Q: What chemical problem does this site on the Vibrio head-tail adaptor protein pose for an antibody?

A: Its strands and loops expose many polar and charged groups. A binder has to compensate for the water it displaces from them, through close fit and suitable partners.

Q: Here is the target: MITAGKLNQRITLYRTIEGKSPGGAPTVQLEKEASPWAELLQSSSGQSTGNDREQTLNGYQWKLRWRENIEPGHWMQWRGRWMKITGVNDSDPRRQELVLDADANPKSTPPPIKPEV

And the starting antibody Fv: VH: QVQLQQSGPRLVRPSQTLSLTCAISGDSISSEYSYWSWIRQSPSRGLEWLGRTDIGFSGSNDYAVSVKSRITVNPDTSRNQFTLQLNSVTPEDTALYYCARSNIRTYRHAFDYWGQGTLVTVSS VL: QSALTQPASVSGSPGQSITISCTGTSSDVRLLYNVTWYQQHPDKAPKVLLYYVRKRPSGVSSRFSGSKSGNTASLTISGLQAEDQADYHCSSYLFPRTFVFGGGTKLTVL

The predicted pose of the binder on its target:
Amino acid sequence: MITAGKLNQRITLYRTIEGKSPGGAPTVQLEKEASPWAELLQSSSGQSTGNDREQTLNGYQWKLRWRENIEPGHWMQWRGRWMKITGVNDSDPRRQELVLDADANPKSTPPPIKPEV
Amino acid sequence: QVQLQQSGPRLVRPSQTLSLTCAISGDSISSEYSYWSWIRQSPSRGLEWLGRTDIGFSGSNDYAVSVKSRITVNPDTSRNQFTLQLNSVTPEDTALYYCARSNIRTYRHAFDYWGQGTLVTVSS
Amino acid sequence: QSALTQPASVSGSPGQSITISCTGTSSDVRLLYNVTWYQQHPDKAPKVLLYYVRKRPSGVSSRFSGSKSGNTASLTISGLQAEDQADYHCSSYLFPRTFVFGGGTKLTVL
């Protein structure tokens, strides 16, 4: 259940644009999809991984109002930190809320943002 | 099509190390979307997730609290496989062991492909 | 001692609907955000039936549906058939990176 007072974090969601360079090599860019308000449900800092705390991921779980066009593997930003979305729970039958799992320490780096025209 | 093929011994003595291997075809162990798990099943405990590796995504391993002091999951990128190593086994570790994949782009964190299973007996 | 509790067995007759419950042993509703249901026939590995509570993979019959209310997720099988006789497992992905399973439910079709 979402209450308006709890959606107090601004996040930016990006969609992935795939293409090819002039030489035919595949390219990937990001384009801003939206900047919704979200509730931070959980964060895991220093979370144990069982045998190596230096490898603990900075995980974040976000609740936001329902929206489409978010998929696992997409990128988001919060307070200038890049995160990779690892889960999208869009199973709410009332289509009122969406829950995202995101990882702030993936091995991959975000693709470049597509320049504005 | 993704397939997981398990191998390893079926009988292990108490206090020894249980070692199993899972060979992957149809996907890469280095995929940034896939996670590679070991899961076991016994009549007394049912299904029990033991641990996973995601070498392609974060490069970290995650282990269940119940076994974290004894378990290692090792990826092998050159052979496209991963192993389970469970130290200091007891008869309580007797179970049917599975390797399994989850892929965040198909069924998210659900295990969509499983190995054939290896029944491991820990007995003196 | 699982964090998720299932009934040990359920039975029904062909054509009936049955429901299998999966209840968290704590009131933490986050246990049920990412519930997966598996079907397992004898001598076979589990197969994904539903994920994220109610989403159905391609190839899974619409007779299988999922829901949750409070601290309980439910799998409903409508139009019960003989081939539905199997073990059914619920699981949850626990944020950030772990999994738990229920104890499993044996469904008998009479």

Numbering runs sequentially along each chain. How are changes judged?

A: Structures and binding effects alike come from a computer model of the interface, not from measurement. Each design is built on and compared with the reference, the best design so far.

Q: What happens with heavy Tyr35Phe/light Asn34Ser, in CDR-H1 and CDR-L1?

A: The design ranks higher and becomes the reference. Heavy Tyr35 only grazes target Thr86, while light Asn34 and both replacements make no lasting contact. Elsewhere, the heavy Asn61 backbone gains a hydrogen bond to target Gln55, and light Phe95 meets target Ser44. The benefit may be indirect, and neither change can be credited alone.

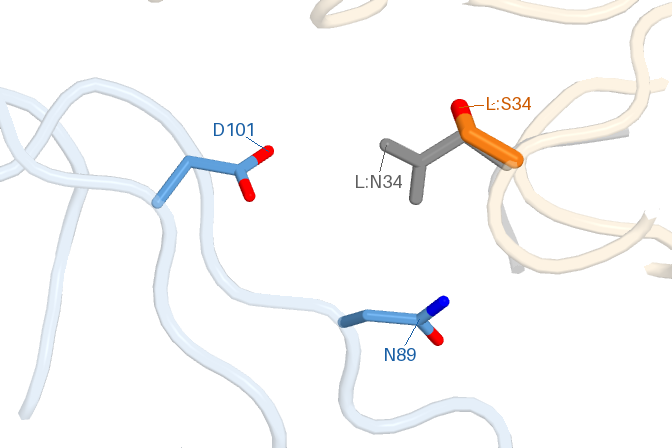
Light Asn34Ser is shown with the old side chain gray, the new one orange, and target Asn89 and Asp101 blue. These views use one predicted model apiece and draw its polar contacts as dashes; only those that persist from model to model count as bonds in the text.

Q: And heavy Ile55Leu/light Arg54His, in CDR-H2 and CDR-L2?

A: Predicted binding is reduced. Heavy 55 keeps its backbone hydrogen bond to target Lys107. Light Arg54 lies against target Ser91 and Pro93 and bonds to the Ser91 backbone, whereas histidine retains only the Ser91 packing. Its shorter reach may be responsible, though the changes come together.

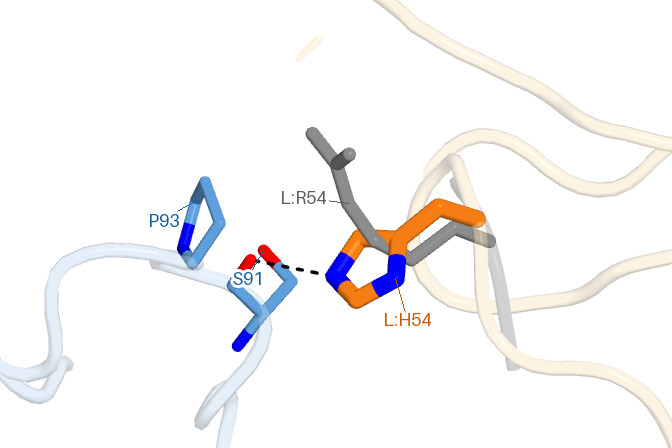
Light Arg54His appears with target Ser91 and Pro93.

Q: What about heavy Phe57Asp, in CDR-H2?

A: It scores far below the reference. Phenylalanine rests against target Lys84, Thr86, Asp103 and Pro106, and its backbone hydrogen-bonds to that of target Lys107. With aspartate, the antibody cannot be placed reliably, so the new contacts are unknown. Losing the ring and bringing negative charge near target Asp103 are both plausible costs.

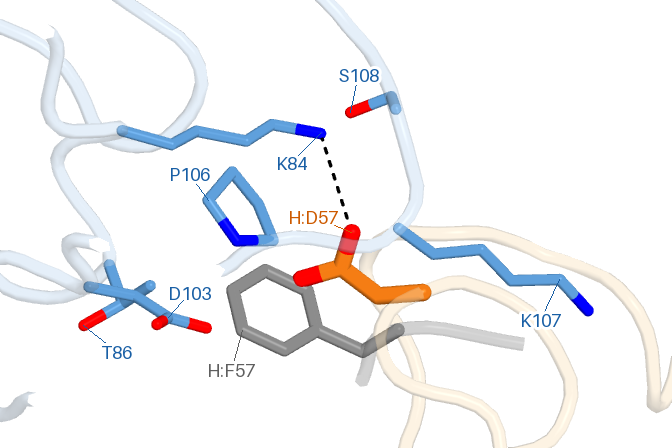
Heavy Phe57Asp is drawn with target Lys84, Thr86, Asp103, Pro106 and Lys107.

Q: How does heavy Phe57Thr fare?

A: It ranks lower. Threonine preserves the backbone bond to target Lys107 but none of the ring's packing, and some contacts elsewhere disappear. Since threonine is uncharged, this suggests that the ring's broad surface matters in itself.

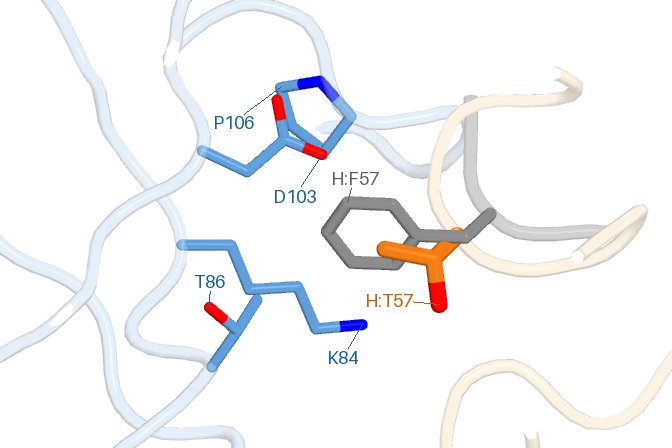
Heavy Phe57Thr is shown with target Lys84, Thr86, Asp103 and Pro106.

Q: What does light Arg54Lys do?

A: The design is predicted to bind worse. Lysine still touches target Ser91 but, like histidine, loses the bond to its backbone and the contact with target Pro93. The light Tyr52 backbone also lets go of target Ser91. Positive charge alone seems insufficient: arginine's flat guanidinium group offers reach and hydrogen-bonding geometry that lysine lacks.

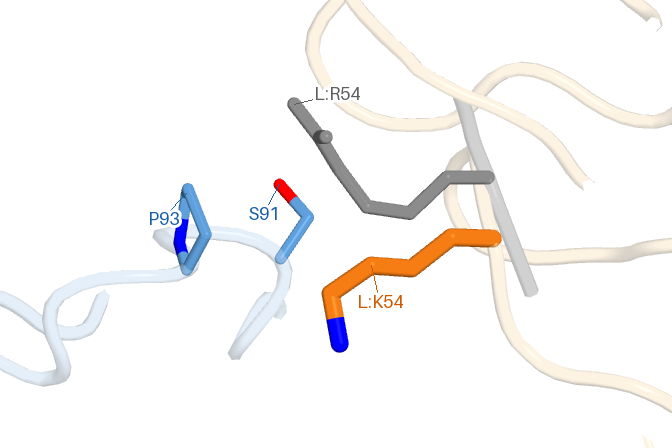
Light Arg54Lys appears with target Ser91 and Pro93.

Q: And heavy Arg108Gln, in CDR-H3?

A: Predicted binding is improved, and this becomes the reference. Arginine simply leans on target Pro72. Glutamine keeps that contact, adds target Gly87 and hydrogen-bonds to the target Val88 backbone, although heavy Asn61 and Tyr63 lose contacts. The gain could reflect the new fit or just the removal of a long, charged side chain.

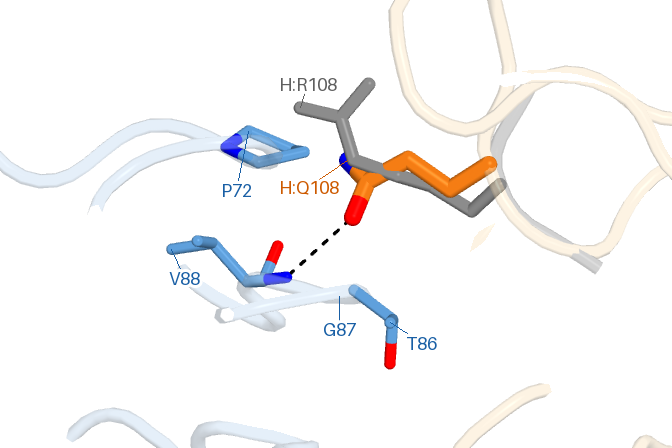
Heavy Arg108Gln is drawn with target Pro72, Thr86, Gly87 and Val88.

Q: What comes of heavy Ser58Asp/light Phe95Trp, in CDR-H2 and CDR-L3?

A: The pair scores below the reference. Heavy Ser58 skims target Asn105, Pro106 and Lys107, while aspartate sits near the similarly charged target Asp103. Tryptophan keeps light Phe95's contacts with target Gln42, Ser43, Gly59, Tyr60 and Gln61, and adds Ser44. Repulsion is a reasonable suspect, but the bulkier ring may also carry a cost.

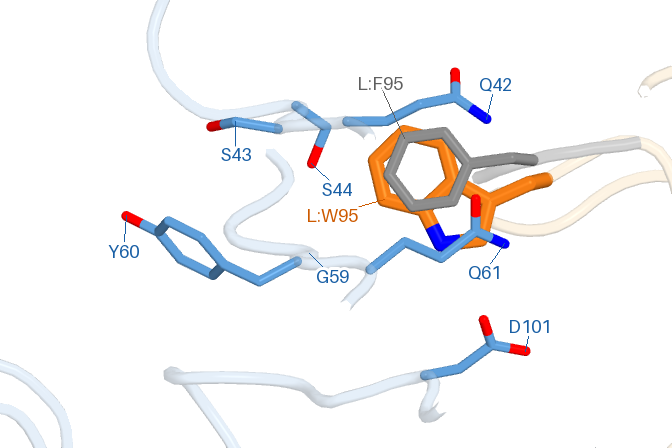
Light Phe95Trp is shown with target Gln42, Ser43, Ser44, Gly59, Tyr60 and Gln61.

Q: How about heavy Tyr33Gln/Gln108Thr, in CDR-H1 and CDR-H3?

A: Predicted binding is essentially unchanged, so the reference stays. Heavy 33 loses a faint contact with target Lys84. Threonine only brushes target Pro72, Thr86 and Gly87 and lacks the Val88 bond, and heavy His109 loses its bond to target Asp101. Unless the changes offset each other, the earlier gain at heavy 108 may owe more to removing arginine than to glutamine's hydrogen bond.

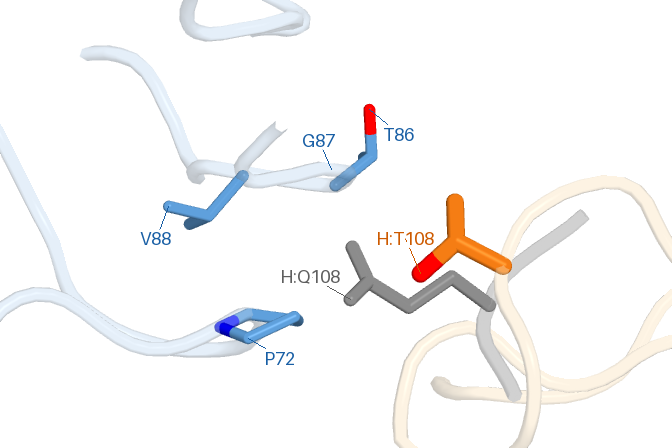
Heavy Gln108Thr appears with target Pro72, Thr86, Gly87 and Val88.

Q: And heavy Ser60Thr, in CDR-H2?

A: It ranks about level and is not kept. Serine has no persistent contact, while threonine, with its extra methyl group, reaches target Gln55. That touch apparently adds little.

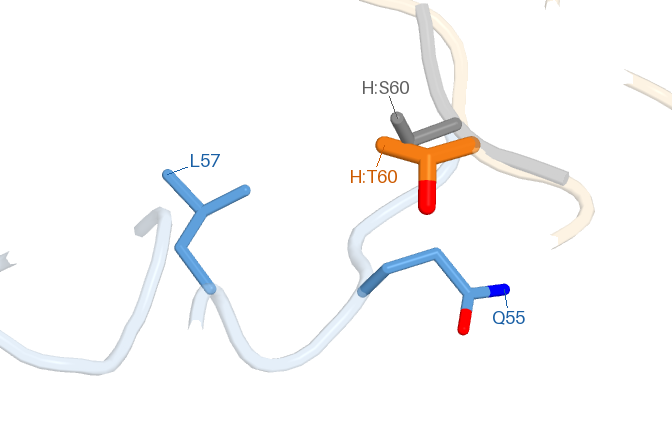
Heavy Ser60Thr is drawn with target Gln55 and Leu57.

Q: What happens with heavy Tyr33Phe/light Ser34Tyr?

A: This design ranks lower. Either ring at heavy 33 just grazes target Lys84. Light Ser34 has no stable partner, whereas tyrosine presses against target Asn89 and Asp101 and hydrogen-bonds to the latter. These added contacts do not explain the decline; crowding or stripping water from the aspartate might.

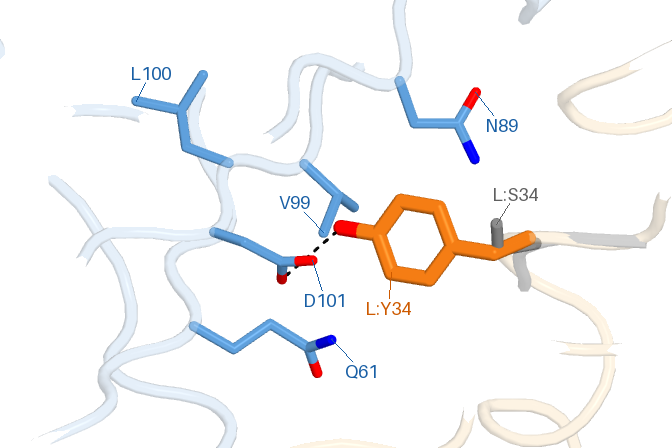
Light Ser34Tyr is shown with target Gln61, Asn89, Val99 and Asp101.

Q: What about light Tyr33Arg/Pro96Tyr, in CDR-L1 and CDR-L3?

A: It is predicted to bind better and becomes the reference. Light 33 keeps its backbone bond to target Asn89, and arginine adds a hydrogen bond to target Gln61. Proline touches only target Ser44, while tyrosine spreads across Ser44, Ser45, Gly46, Asn58, Gly59 and Asp103, hydrogen-bonding to Asp103. Small serines and glycines plausibly leave room for a ring to lie close, though either change could supply the gain.

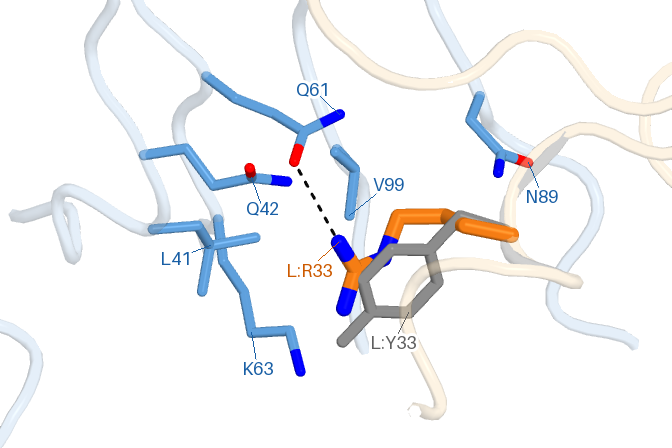
Light Tyr33Arg appears with target Leu41, Gln42, Gln61 and Asn89.

Q: How does light Phe95His fare?

A: Predicted binding is sharply reduced. Phenylalanine covers target Gln42, Gly59, Tyr60, Gln61 and Asp101. Histidine holds only Gln42 and Gln61, with a hydrogen bond to Gln42, and neighbouring light Tyr96 loses part of its footprint. A smaller, more polar ring apparently cannot support this patch, despite contacts gained elsewhere.

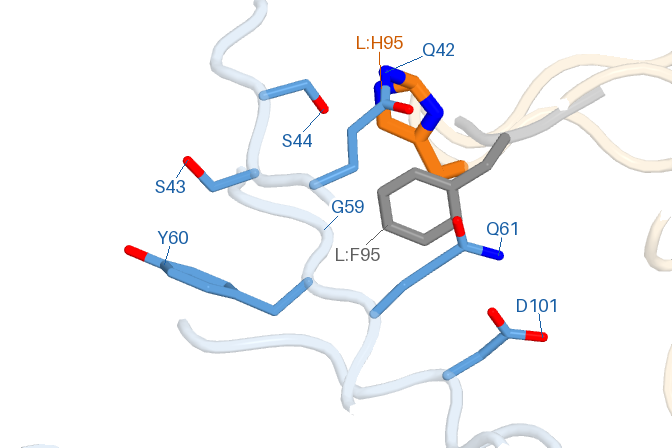
Light Phe95His is drawn with target Gln42, Gly59, Tyr60, Gln61 and Asp101.

Q: And light Tyr96Phe?

A: It scores about the same, so tyrosine stays. Phenylalanine gives up the hydrogen bond to target Asp103 and contact with Ser45 and Gly46, but still covers Ser44, Asn58, Gly59 and Asp103 and adds Leu57. The ring seems to matter more than the hydroxyl.

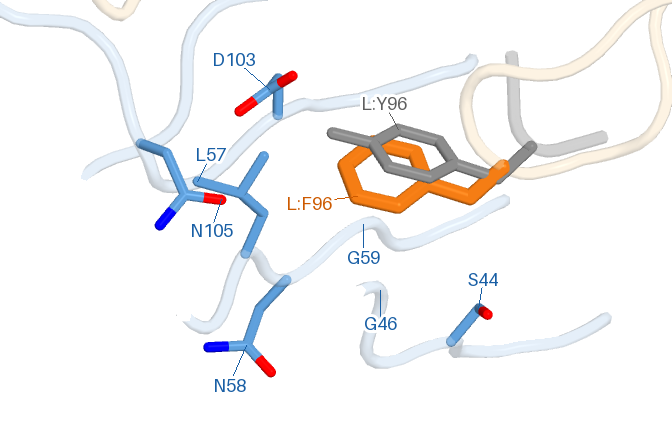
Light Tyr96Phe is shown with target Ser44, Leu57, Asn58, Gly59 and Asp103.

Q: What comes of heavy Tyr33Thr/light Tyr96Arg?

A: The design ranks far lower. Heavy 33 loses only glancing contacts with target Gly73 and Lys84, but light 96 shrinks from its broad footprint to target Ser44 alone. The antibody shifts, heavy Glu32 loses its salt bridge to target Lys84, and light Phe95 loses some packing. Removing the light 96 ring is the likelier cause, although it is not isolated. Arginine forms no salt bridge with target Asp103 despite their opposite charges.

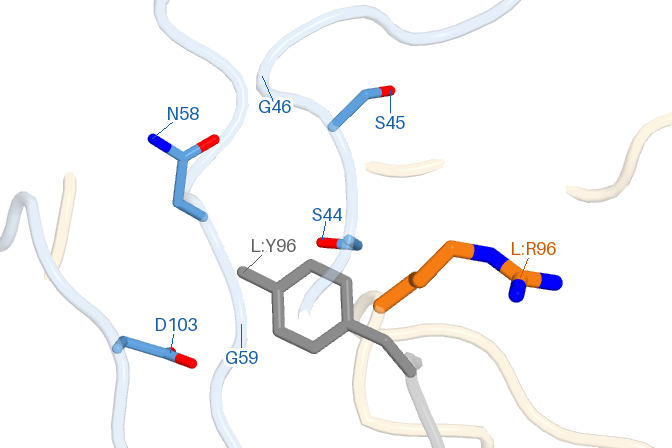
Light Tyr96Arg appears with target Ser44, Ser45, Gly46, Asn58, Gly59 and Asp103.

Q: What does heavy Tyr33Phe do by itself?

A: Predicted binding is about unchanged, and the reference stands. Tyrosine skims target Gly73 and Lys84, and phenylalanine only Gly73, so the hydroxyl looks dispensable. This points to light Ser34Tyr as the liability in the earlier pairing, though the reference has since changed.

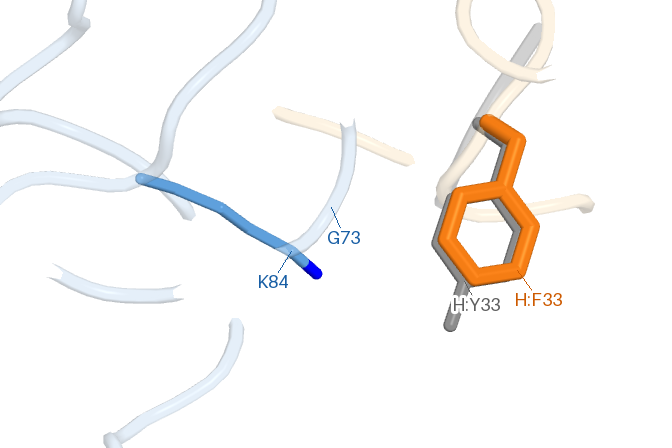
Heavy Tyr33Phe is drawn with target Gly73 and Lys84.

Q: And heavy Gly59Glu/light Arg30Ser, in CDR-H2 and CDR-L1?

A: The pair ranks alongside the reference and is not adopted. Glutamate turns glycine's faint contact with target Lys107 into packing and a salt bridge. Serine, meanwhile, surrenders arginine's hydrogen bond and close contact with target Gln42. A gain and a loss may cancel, or both may be small.

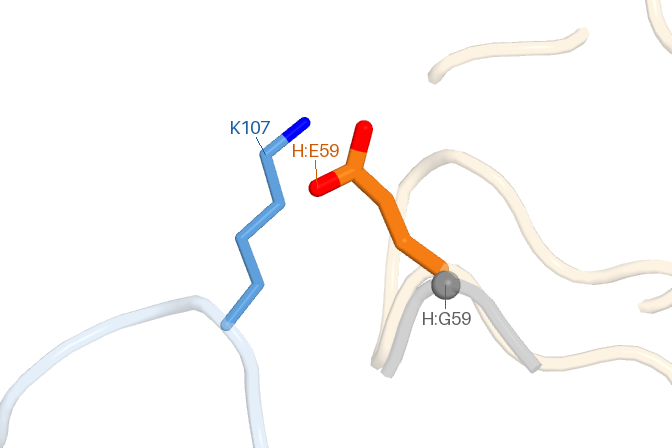
Heavy Gly59Glu is shown with target Lys107.

Q: How about heavy Phe57Lys/Gln108Trp?

A: It is predicted to bind much worse. Lysine loses the ring's packing and the backbone bond to target Lys107, scarcely reaching Pro106. Tryptophan touches target Gly87 but loses Pro72 and the Val88 bond. Hydrogen bonds from heavy Ile55, heavy His109 and the light Arg33 backbone also disappear. The result fits the other replacements of heavy Phe57, though tryptophan may contribute.

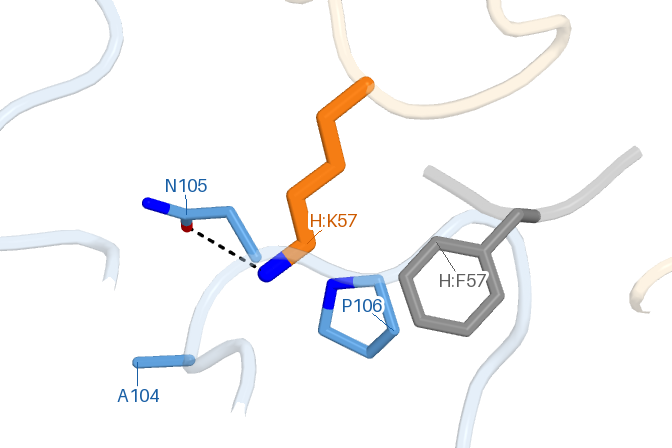
Heavy Phe57Lys appears with target Ala104, Asn105 and Pro106, with the old binder laid onto the new pose.

Q: Which design is best overall?

A: The one carrying heavy Tyr35Phe/Arg108Gln and light Tyr33Arg/Asn34Ser/Pro96Tyr. It ranks far higher than the start, and its interface is predicted with confidence.

Its sequence is: VH: QVQLQQSGPRLVRPSQTLSLTCAISGDSISSEYSFWSWIRQSPSRGLEWLGRTDIGFSGSNDYAVSVKSRITVNPDTSRNQFTLQLNSVTPEDTALYYCARSNIRTYQHAFDYWGQGTLVTVSS VL: QSALTQPASVSGSPGQSITISCTGTSSDVRLLRSVTWYQQHPDKAPKVLLYYVRKRPSGVSSRFSGSKSGNTASLTISGLQAEDQADYHCSSYLFYRTFVFGGGTKLTVL

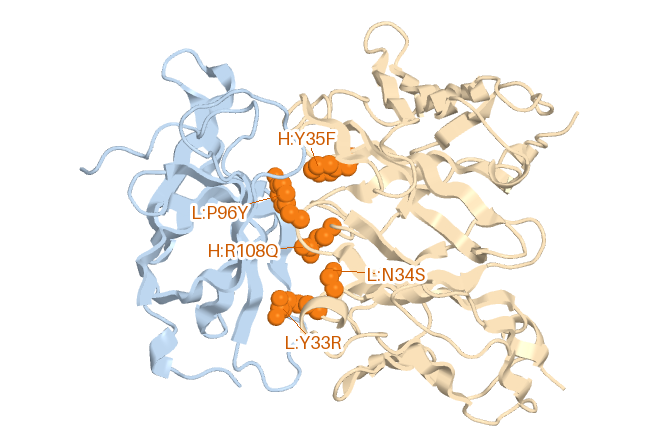
The whole final complex shows the target in pale blue and the binder in pale orange, with side chains that differ from the start as orange spheres.

Q: What does this target want from a binder?

A: The predictions favor aromatic rings on this largely polar surface: phenylalanine at heavy 57 against target Lys84, Thr86, Asp103 and Pro106, phenylalanine at light 95 over target Gln42 and Gly59 to Gln61, and tyrosine or phenylalanine at light 96 beside target Ser44 and Asp103.

Around these, they favor arginine at light 54, reaching the target Ser91 backbone, and glutamine over arginine at heavy 108, where threonine may also serve. Light Arg33, light Ser34 and heavy Phe35 are supported only as members of pairs, while heavy 33 and 60 appear to tolerate conservative changes.

They argue against replacing the key rings with small, polar or charged side chains and, less directly, against bulk at light 34 or an acid at heavy 58 near target Asp103. Keeping the rings seated is expected to do more for binding than simply adding hydrogen bonds.